Side-chain swaps in a nanobody against glutaredoxin

The target was glutaredoxin from Eubacteriales: MSKKVIVYGNQGCPDCVKLKELFDREGIRYGEVDVLAGLGHFKKFLLLRDTHKEAFGPIIAQGKIGIPAVVVDDTDVYAELKADEADLSLFR

The starting nanobody, numbered sequentially along its chain, was: QVQLQESGGGLVQAGGSLRLSCAASGSKRVPPRMGWYRQAPGKQREFVAISMLSKDVYAGSVKGRFTISRDNAKNTVYLQMNSLEPEDTAVYYCNVFKRVRNYWGQGTQVTVSA

Predicted complex (target, then binder):
Amino acid sequence: MSKKVIVYGNQGCPDCVKLKELFDREGIRYGEVDVLAGLGHFKKFLLLRDTHKEAFGPIIAQGKIGIPAVVVDDTDVYAELKADEADLSLFR
Amino acid sequence: QVQLQESGGGLVQAGGSLRLSCAASGSKRVPPRMGWYRQAPGKQREFVAISMLSKDVYAGSVKGRFTISRDNAKNTVYLQMNSLEPEDTAVYYCNVFKRVRNYWGQGTQVTVSA
Repeated sequence: MSKKVIVYGNQGCPDCVKLKELFDREGIRYGEVDVLAGLGHFKKFLLLRDTHKEAFGPIIAQGKIGIPAVVVDDTDVYAELKADEADLSLFR
Repeated sequence: QVQLQESGGGLVQAGGSLRLSCAASGSKRVPPRMGWYRQAPGKQREFVAISMLSKDVYAGSVKGRFTISRDNAKNTVYLQMNSLEPEDTAVYYCNVFKRVRNYWGQGTQVTVSA
């Protein structure tokens, strides 16, 4: 059974582009939330950050946004996921 | 599989100091990210400090009071906690983050009395 994978990001973020290219190449299905598409999407991302301080704490402390952020099965949150660090088994 | 063993917790008066240690075993190489989180009763586990190989990062609430350091030869991370306040009372967890996986220790209790 495939996992539900949602990627929070934006096309202006090079790391987001790299991650999506990796997922596309490896056949990982995912939904996308463009965090800058509008206030609704931005609020959705802020809620993610506000409710997942364990994942985003180090990111916030560094003054970073935390994208791409990947949510698996509505429970597992991976803030600022780098394509070269991704363990793809977590997303299949 | 990484196994983590914390030590150094205890009871201390406000204004006092404690030094936490966490030894990592089962890793072939020095973990690139080792750090500390804490969980107070009824609260979510929160970030405290993380040592990356090139820099250290602190939560705003502990910056200037806590210092993280590491001994890579022993695969051990330390948290020096100074100027402790009752609000620092929590179970402190060692954390290793490797290839998007989190490994956690069992936790060590720190209690700061007024």

All structures and outcomes here were computed with a structural model, so they are plausible predictions that no experiment has checked.

Mutant 1. Tyr58Leu + Arg99Gln + Arg101Glu was predicted to weaken binding greatly, and the starting design remained the running best. In the binder's CDR3 loop, Arg101 had formed a salt bridge with target Asp87, and Arg99 had brushed target Glu85, Ala86 and Asp87. Tyr58, in CDR2, had only grazed target Ala61. The mutant could not be placed reliably on the target. Removing two positive charges and adding a negative one beside an acidic loop was a plausible cause, though no single swap could be blamed.

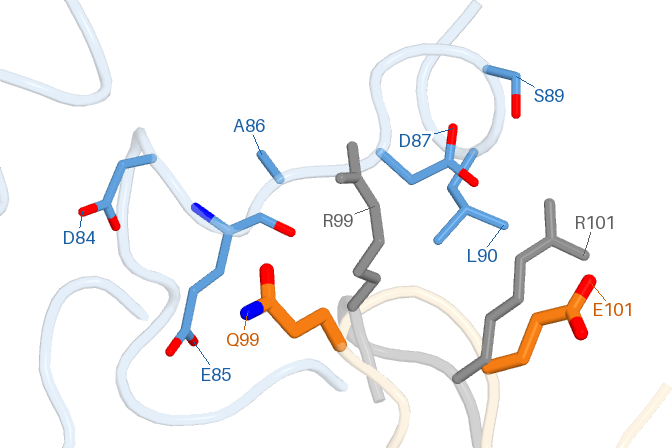
Arg99Gln + Arg101Glu is overlaid on the earlier pose near target Glu85, Ala86 and Asp87, with old side chains gray, new ones orange and target residues blue. Dashes in these pictures mark polar contacts in a single prediction; the description keeps to bonds found in a majority of the models.

Mutant 2. With Arg33Ile + Val57Arg, computed binding went down sharply, and both swaps were dropped. Binder Arg33, in CDR1, had made a salt bridge with target Glu85, while Val57, in CDR2, had rested against Ala61 and Gln62 on a target helix. Isoleucine cannot pair with a charge, and arginine may have been too long for the valine's place. No dependable pose emerged to test either idea.

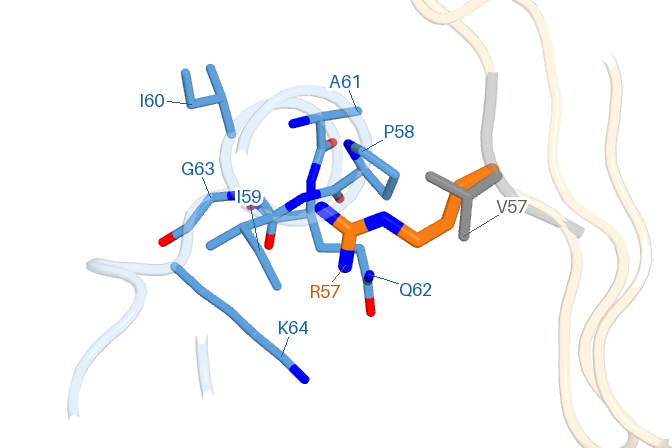
Val57Arg is overlaid on the earlier pose near target Pro58, Ala61, Gln62 and Lys64.

Mutant 3. Phe97Tyr + Val100Ala, both in CDR3, was predicted to be highly beneficial and became the running best. Binder Val100 had packed against target Tyr78, Leu81 and Leu90, which the smaller alanine only skimmed. Binder position 97 made no lasting contact before or after, and the salt bridge from binder Arg33 to target Glu85 disappeared. These contacts did not explain the gain. A smaller side chain may have let the loop settle more comfortably, but the two swaps were not separated.

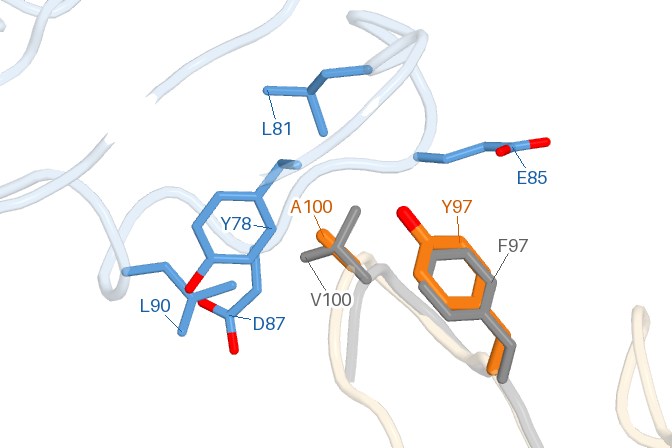
Phe97Tyr + Val100Ala is shown with target Tyr78, Leu81, Glu85, Asp87 and Leu90.

Mutant 4. Lys55Gln + Arg101His left computed binding about the same and was not carried forward. Glutamine at binder position 55, in CDR2, preserved the lysine's hydrogen bond to target Gln62. Binder His101 gave up the salt bridge to target Asp87 and a hydrogen bond to target Ser89, but it hydrogen-bonded to Asp87 and lay against both that residue and target Leu90. Either each swap mattered little or their effects cancelled.

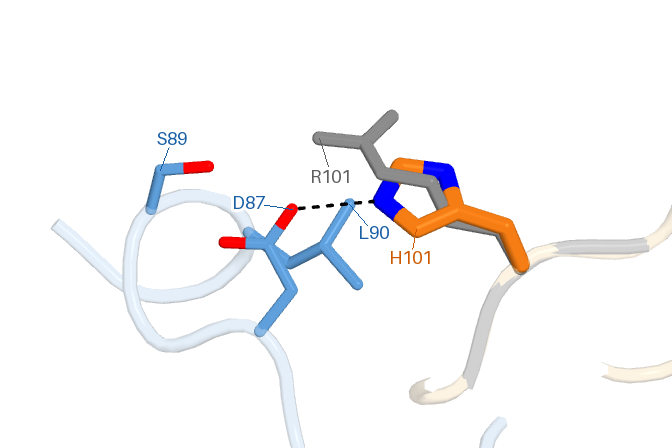
Arg101His is shown beside target Asp87, Ser89 and Leu90.

Mutant 5. Met52Leu was predicted to be neutral, so the running best stood. Methionine and leucine at this CDR2 position each made only glancing contact with target Gln62. Exchanging one hydrophobic side chain for another at the edge of the interface apparently changed little.

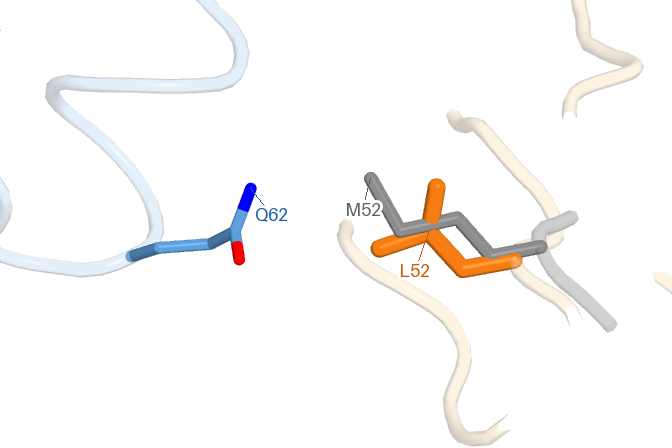
Met52Leu is shown beside target Gln62.

Mutant 6. Computed binding went up with Pro31Leu + Pro32Lys + Met52Leu, and all three swaps entered the running best. Neither CDR1 proline had made steady contact with the target, nor did the new Leu31. Binder Lys32 lightly touched target Glu85, and Leu52 grazed target Gln62. Since Met52Leu alone had been neutral, the CDR1 pair was the likelier source of the gain, perhaps by bringing a positive charge near the acidic loop or by freeing a backbone that proline had restricted.

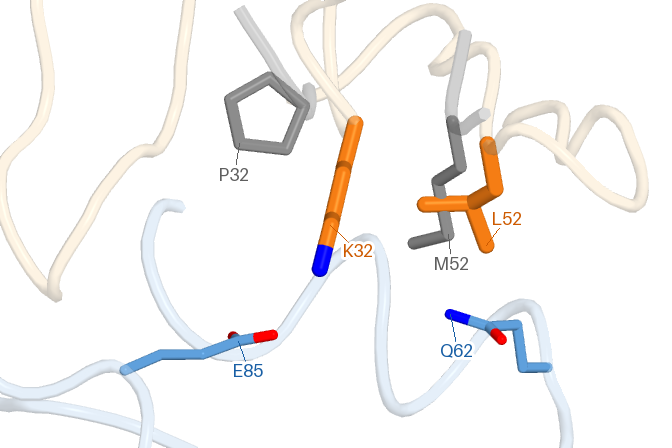
Pro32Lys and Met52Leu are shown with target Glu85 and Gln62.

Mutant 7. Val57Leu + Arg99Asn was predicted to be strongly deleterious and was discarded. In the running best, binder Arg99 lay against target Glu85 and Asp87 and made backbone-to-backbone hydrogen bonds with both. Asparagine kept only faint contact with that loop, a reminder that backbone bonds can depend on the side chains around them. Binder Leu57 held target Gln62 but lost Ala61, and binder Ala100 came off target Tyr78. A new hydrogen bond from binder Gln44 to the backbone of target Thr51 did not compensate.

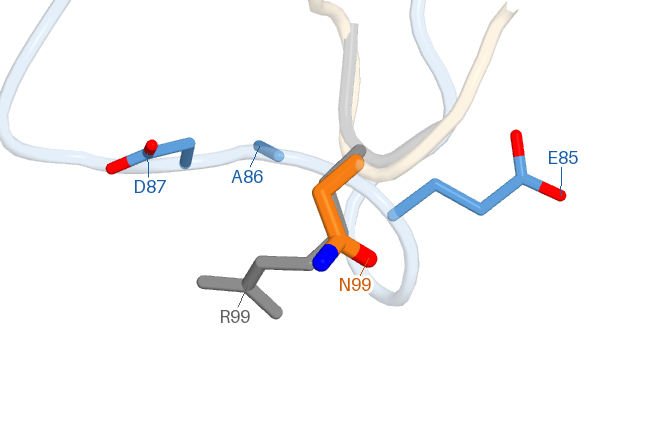
Arg99Asn is shown beside target Glu85, Ala86 and Asp87.

Mutant 8. Arg33Met alone sent computed binding far down, and the arginine stayed. Binder Arg33 had merely brushed target Pro58, and methionine made no stable contact. The larger change lay elsewhere: binder Arg99 lost its packing against target Glu85 and Asp87 and its backbone bond to Asp87. Arg33 therefore seemed to work indirectly, perhaps by supporting CDR3 or by supplying positive charge near the acidic loop.

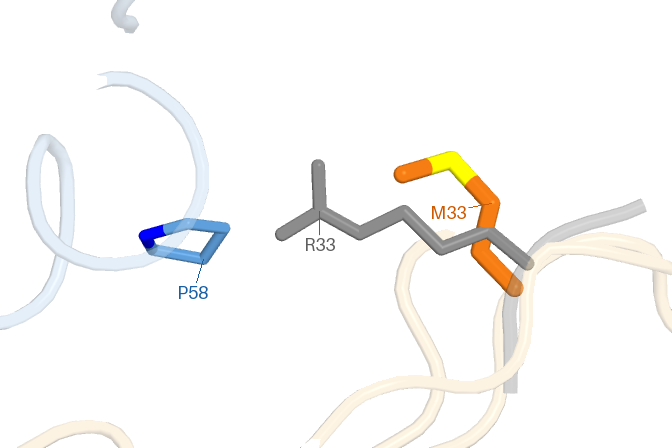
Arg33Met is shown near target Pro58.

Mutant 9. Arg99His + Ala100Val was predicted to weaken binding severely and was not kept. The restored binder valine packed against target Tyr78, Leu81, Ala86 and Leu90, where alanine had rested on Tyr78 alone. However, binder His99 lost the backbone bonds to target Glu85 and Asp87, and binder Arg101 lost its hydrogen bond to target Ser89. Broader hydrophobic contact apparently could not make up for a looser hold on the acidic loop.

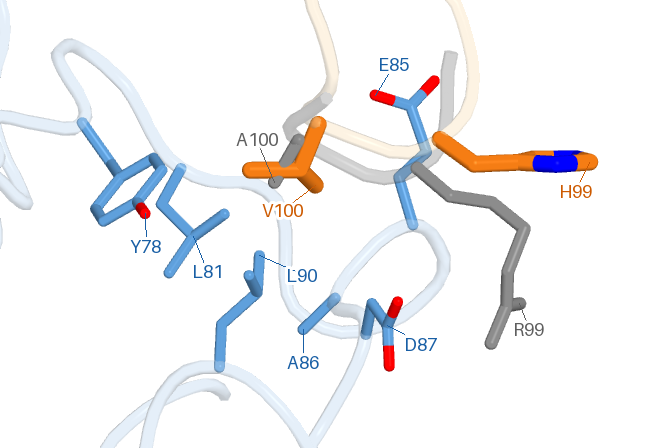
Arg99His + Ala100Val is shown with target Tyr78, Leu81, Glu85, Asp87 and Leu90.

Mutant 10. Leu52Ile made no appreciable difference to computed binding, and leucine was retained. Isoleucine at this binder position lost the leucine's slight touch on target Gln62, which suggested that the contact had been worth little.

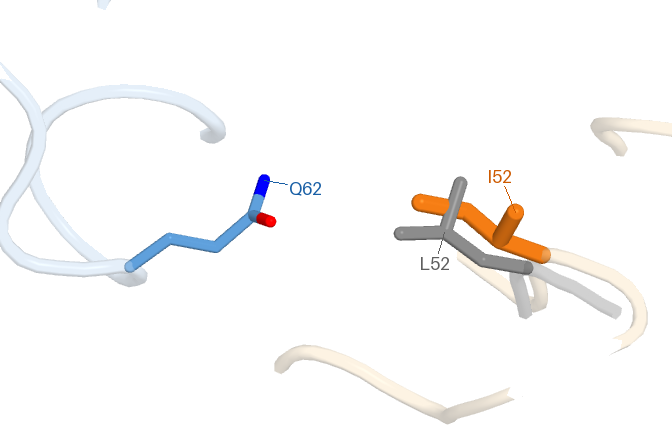
Leu52Ile is shown near target Gln62.

Mutant 11. For Tyr97Gly + Arg101Tyr, computed binding went down steeply, leaving the running best unchanged. Binder Tyr101 hydrogen-bonded to target Asp87 and packed against it, but lacked the arginine's salt bridge and its contacts with target Ser89 and Leu90. Glycine removed binder Tyr97's light contact with target Ala79 and Leu81 and may have made CDR3 too flexible. Binder Ala100 gained a backbone bond to target Glu85 while binder Arg99 let go of target Asp87, suggesting that the loop had shifted.

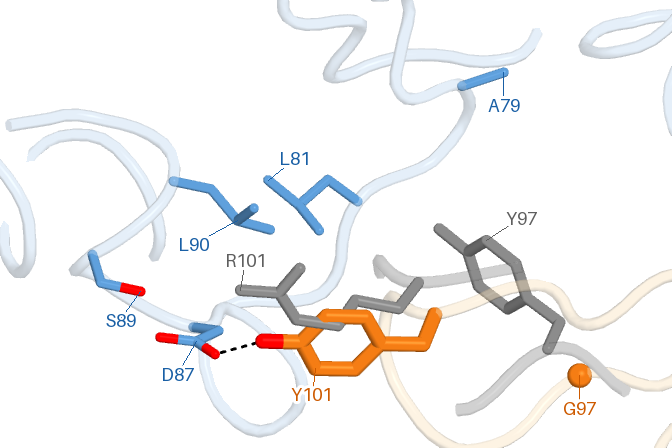
Tyr97Gly + Arg101Tyr is shown with target Ala79, Leu81, Asp87, Ser89 and Leu90.

Mutant 12. Arg33His + Leu52Arg + Tyr97Pro was predicted to be deleterious and was set aside. Binder Arg52 gained a hydrogen bond to target Gln62, but binder Lys55 lost its own, and the new positive charge sat close to target Lys64. Binder His33 and Pro97 lost the light contacts of their predecessors, and Arg99 no longer packed against target Glu85. Any of the three swaps could have contributed.

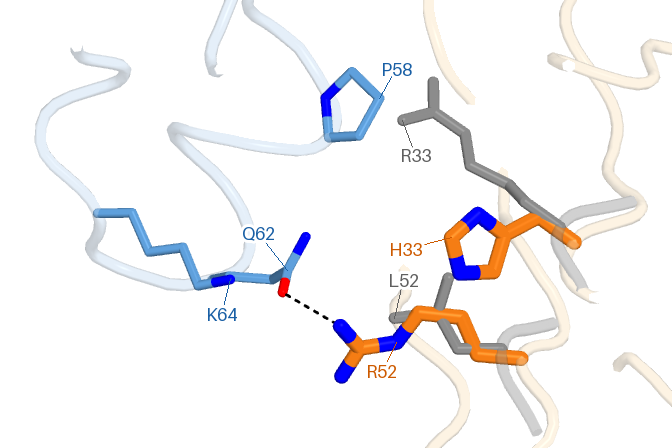
Arg33His and Leu52Arg are shown with target Pro58, Gln62 and Lys64.

Mutant 13. Arg101His on its own was predicted to strengthen binding and joined the running best. The binder arginine's salt bridge to target Asp87 and hydrogen bond to target Ser89 gave way to a hydrogen bond and close packing with Asp87, while contact with target Leu90 remained. A compact polar ring may have fitted here better than a long charged chain. The same swap had brought no gain in mutant 4, where it came with Lys55Gln and preceded the swaps at binder positions 31, 32 and 52.

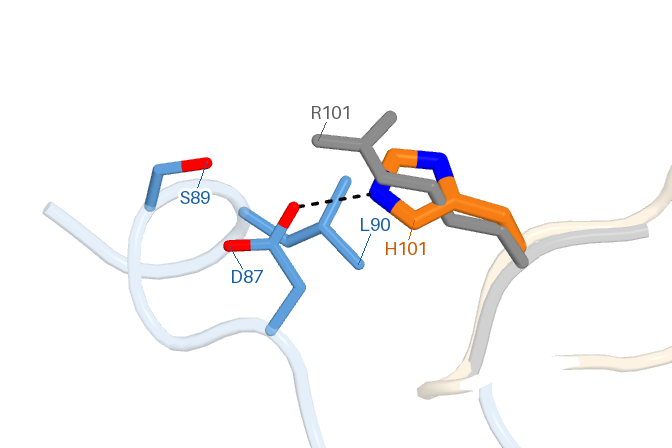
Arg101His is shown with target Asp87, Ser89 and Leu90.

Mutant 14. Lys32Tyr + Tyr58Phe + Arg99Tyr brought computed binding down by a wide margin and was dropped. Binder Tyr99 kept the packing with target Glu85 and the backbone bond to target Asp87, but no longer lay against Asp87. Binder Tyr32 lost the lysine's touch on Glu85, and Phe58 grazed target Ala61 as before. Losing two positive charges near the acidic loop was a reasonable, though unproven, explanation.

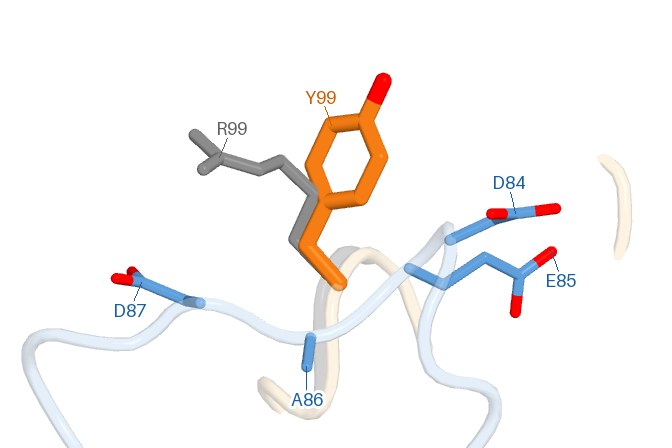
Arg99Tyr is shown beside target Asp84, Glu85, Ala86 and Asp87.

Mutant 15. Ile50Phe was predicted to weaken binding, so isoleucine stayed. Both side chains at this CDR2 position rested on Pro58 in the target helix, and the contacts gave no clear reason for the loss. The aromatic ring may simply have been too bulky for the space.

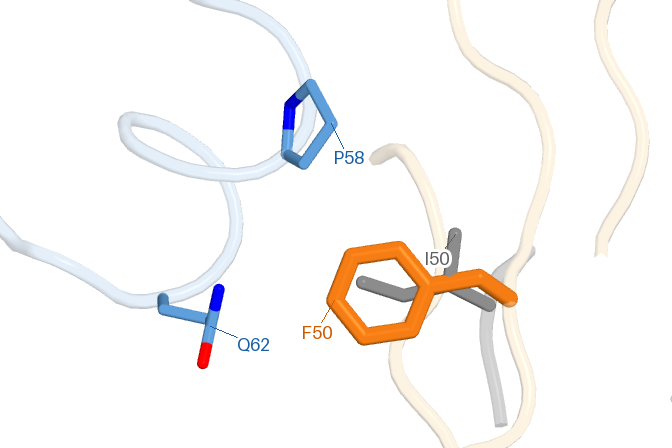
Ile50Phe is shown with target Pro58 and Gln62.

Mutant 16. Computed binding went down with Leu52Arg + Tyr58Phe, and neither swap was kept. As in mutant 12, binder Arg52 hydrogen-bonded to target Gln62, binder Lys55 lost that bond, and the arginine lay near target Lys64. Binder Phe58 still only skimmed target Ala61. The repeated pattern suggested that arginine traded one hydrogen bond for another while adding charge repulsion.

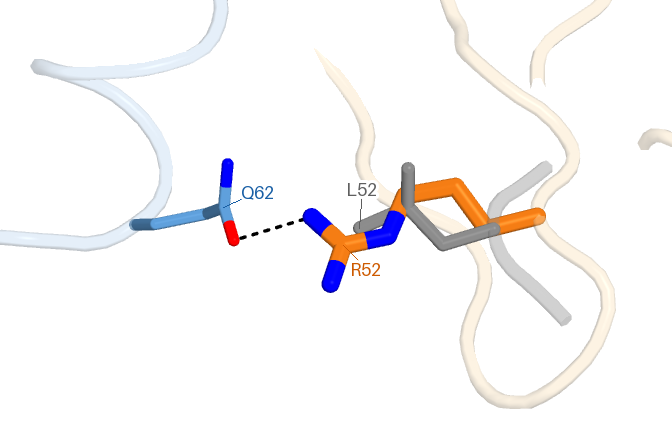
Leu52Arg is shown beside target Gln62.

Mutant 17. Tyr58His was predicted to be neutral and was not adopted. Both rings at this binder position made only marginal contact with target Ala61, so the tyrosine probably offered the interface little that histidine could not.

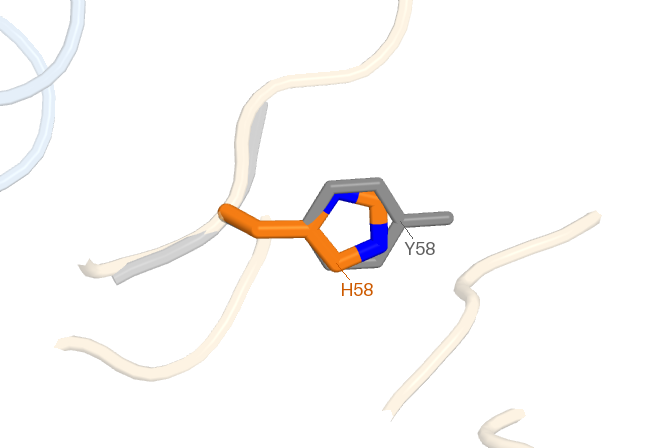
Tyr58His is shown with no target residue close enough to be drawn.

Mutant 18. Leu52Phe + Tyr58Ala + Arg99Tyr was predicted to be highly deleterious, and the running best stood. Binder positions 52 and 58 kept their slight contacts with target Gln62 and Ala61. Binder Tyr99 again preserved the backbone bond to target Asp87 while losing the packing against it. Arg99Tyr, shared with mutant 14, was the leading suspect, although it had not been tested alone.

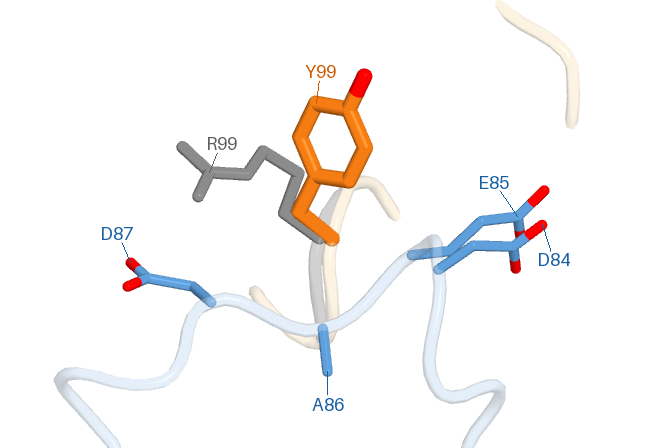
Arg99Tyr is shown with target Asp84, Glu85, Ala86 and Asp87.

Mutant 19. With Ile50Tyr + Tyr58Arg, computed binding went down, and the pair was discarded. Binder Tyr50 still lay on target Pro58 and Arg58 still grazed target Ala61, but binder Val57 lost its packing against Ala61. Together with mutant 15, this suggested that a large ring at binder position 50 disturbed the fit against the helix, though Tyr58Arg may also have played a part.

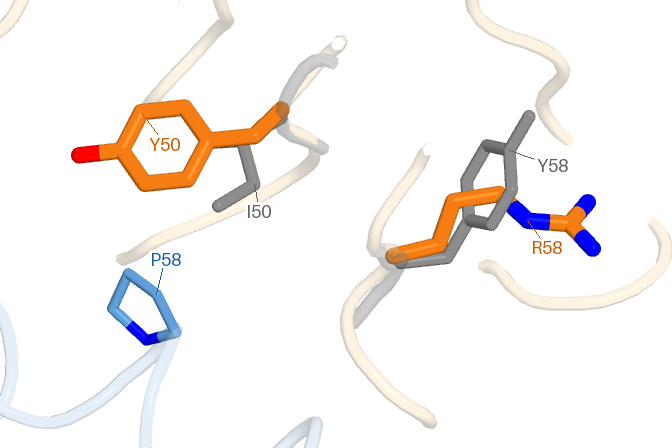
Ile50Tyr + Tyr58Arg is shown near target Pro58.

The best design overall was mutant 13, which carried Pro31Leu + Pro32Lys + Met52Leu + Phe97Tyr + Val100Ala + Arg101His. Its interface was modelled with confidence, and its computed binding was far stronger than that of the starting nanobody.

Its sequence was: QVQLQESGGGLVQAGGSLRLSCAASGSKRVLKRMGWYRQAPGKQREFVAISLLSKDVYAGSVKGRFTISRDNAKNTVYLQMNSLEPEDTAVYYCNVYKRAHNYWGQGTQVTVSA

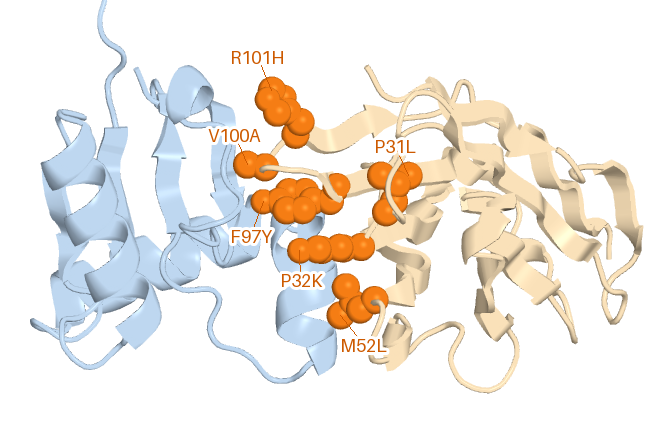
The final complex is shown with the target pale blue, the binder pale orange and the side chains that differ from the start as orange spheres.

The predictions favored a binder that held two patches of this target. At the target helix, binder framework residues Tyr37 and Trp104 packed against target Glu54, binder Arg45 formed a salt bridge with it, and binder Phe47 covered target Gly57, Pro58 and Ala61. None of these was varied. CDR2 added aliphatic side chains, Ile50 on target Pro58 and Val57 on target Ala61 and Gln62, along with a hydrogen bond from Lys55 to target Gln62.

At the target's acidic loop, the predictions favored arginine at binder position 99, lying along target Glu85 and Asp87, and histidine at 101, meeting target Asp87 and Leu90. Between them, a small alanine at 100 rested on target Tyr78, having arrived together with binder Tyr97. Binder Arg33 mattered despite little direct contact, and Leu31 with Lys32 appeared preferable to the two prolines.

Binder positions 52 and 58 tolerated conservative swaps. The predictions disfavored aromatic rings at 50 and the loss of Arg33. Every mutant that replaced Arg99, enlarged Val57, put glycine or proline at 97, or placed arginine at 52 near target Lys64 also fared worse, although those swaps were only seen in combination with others.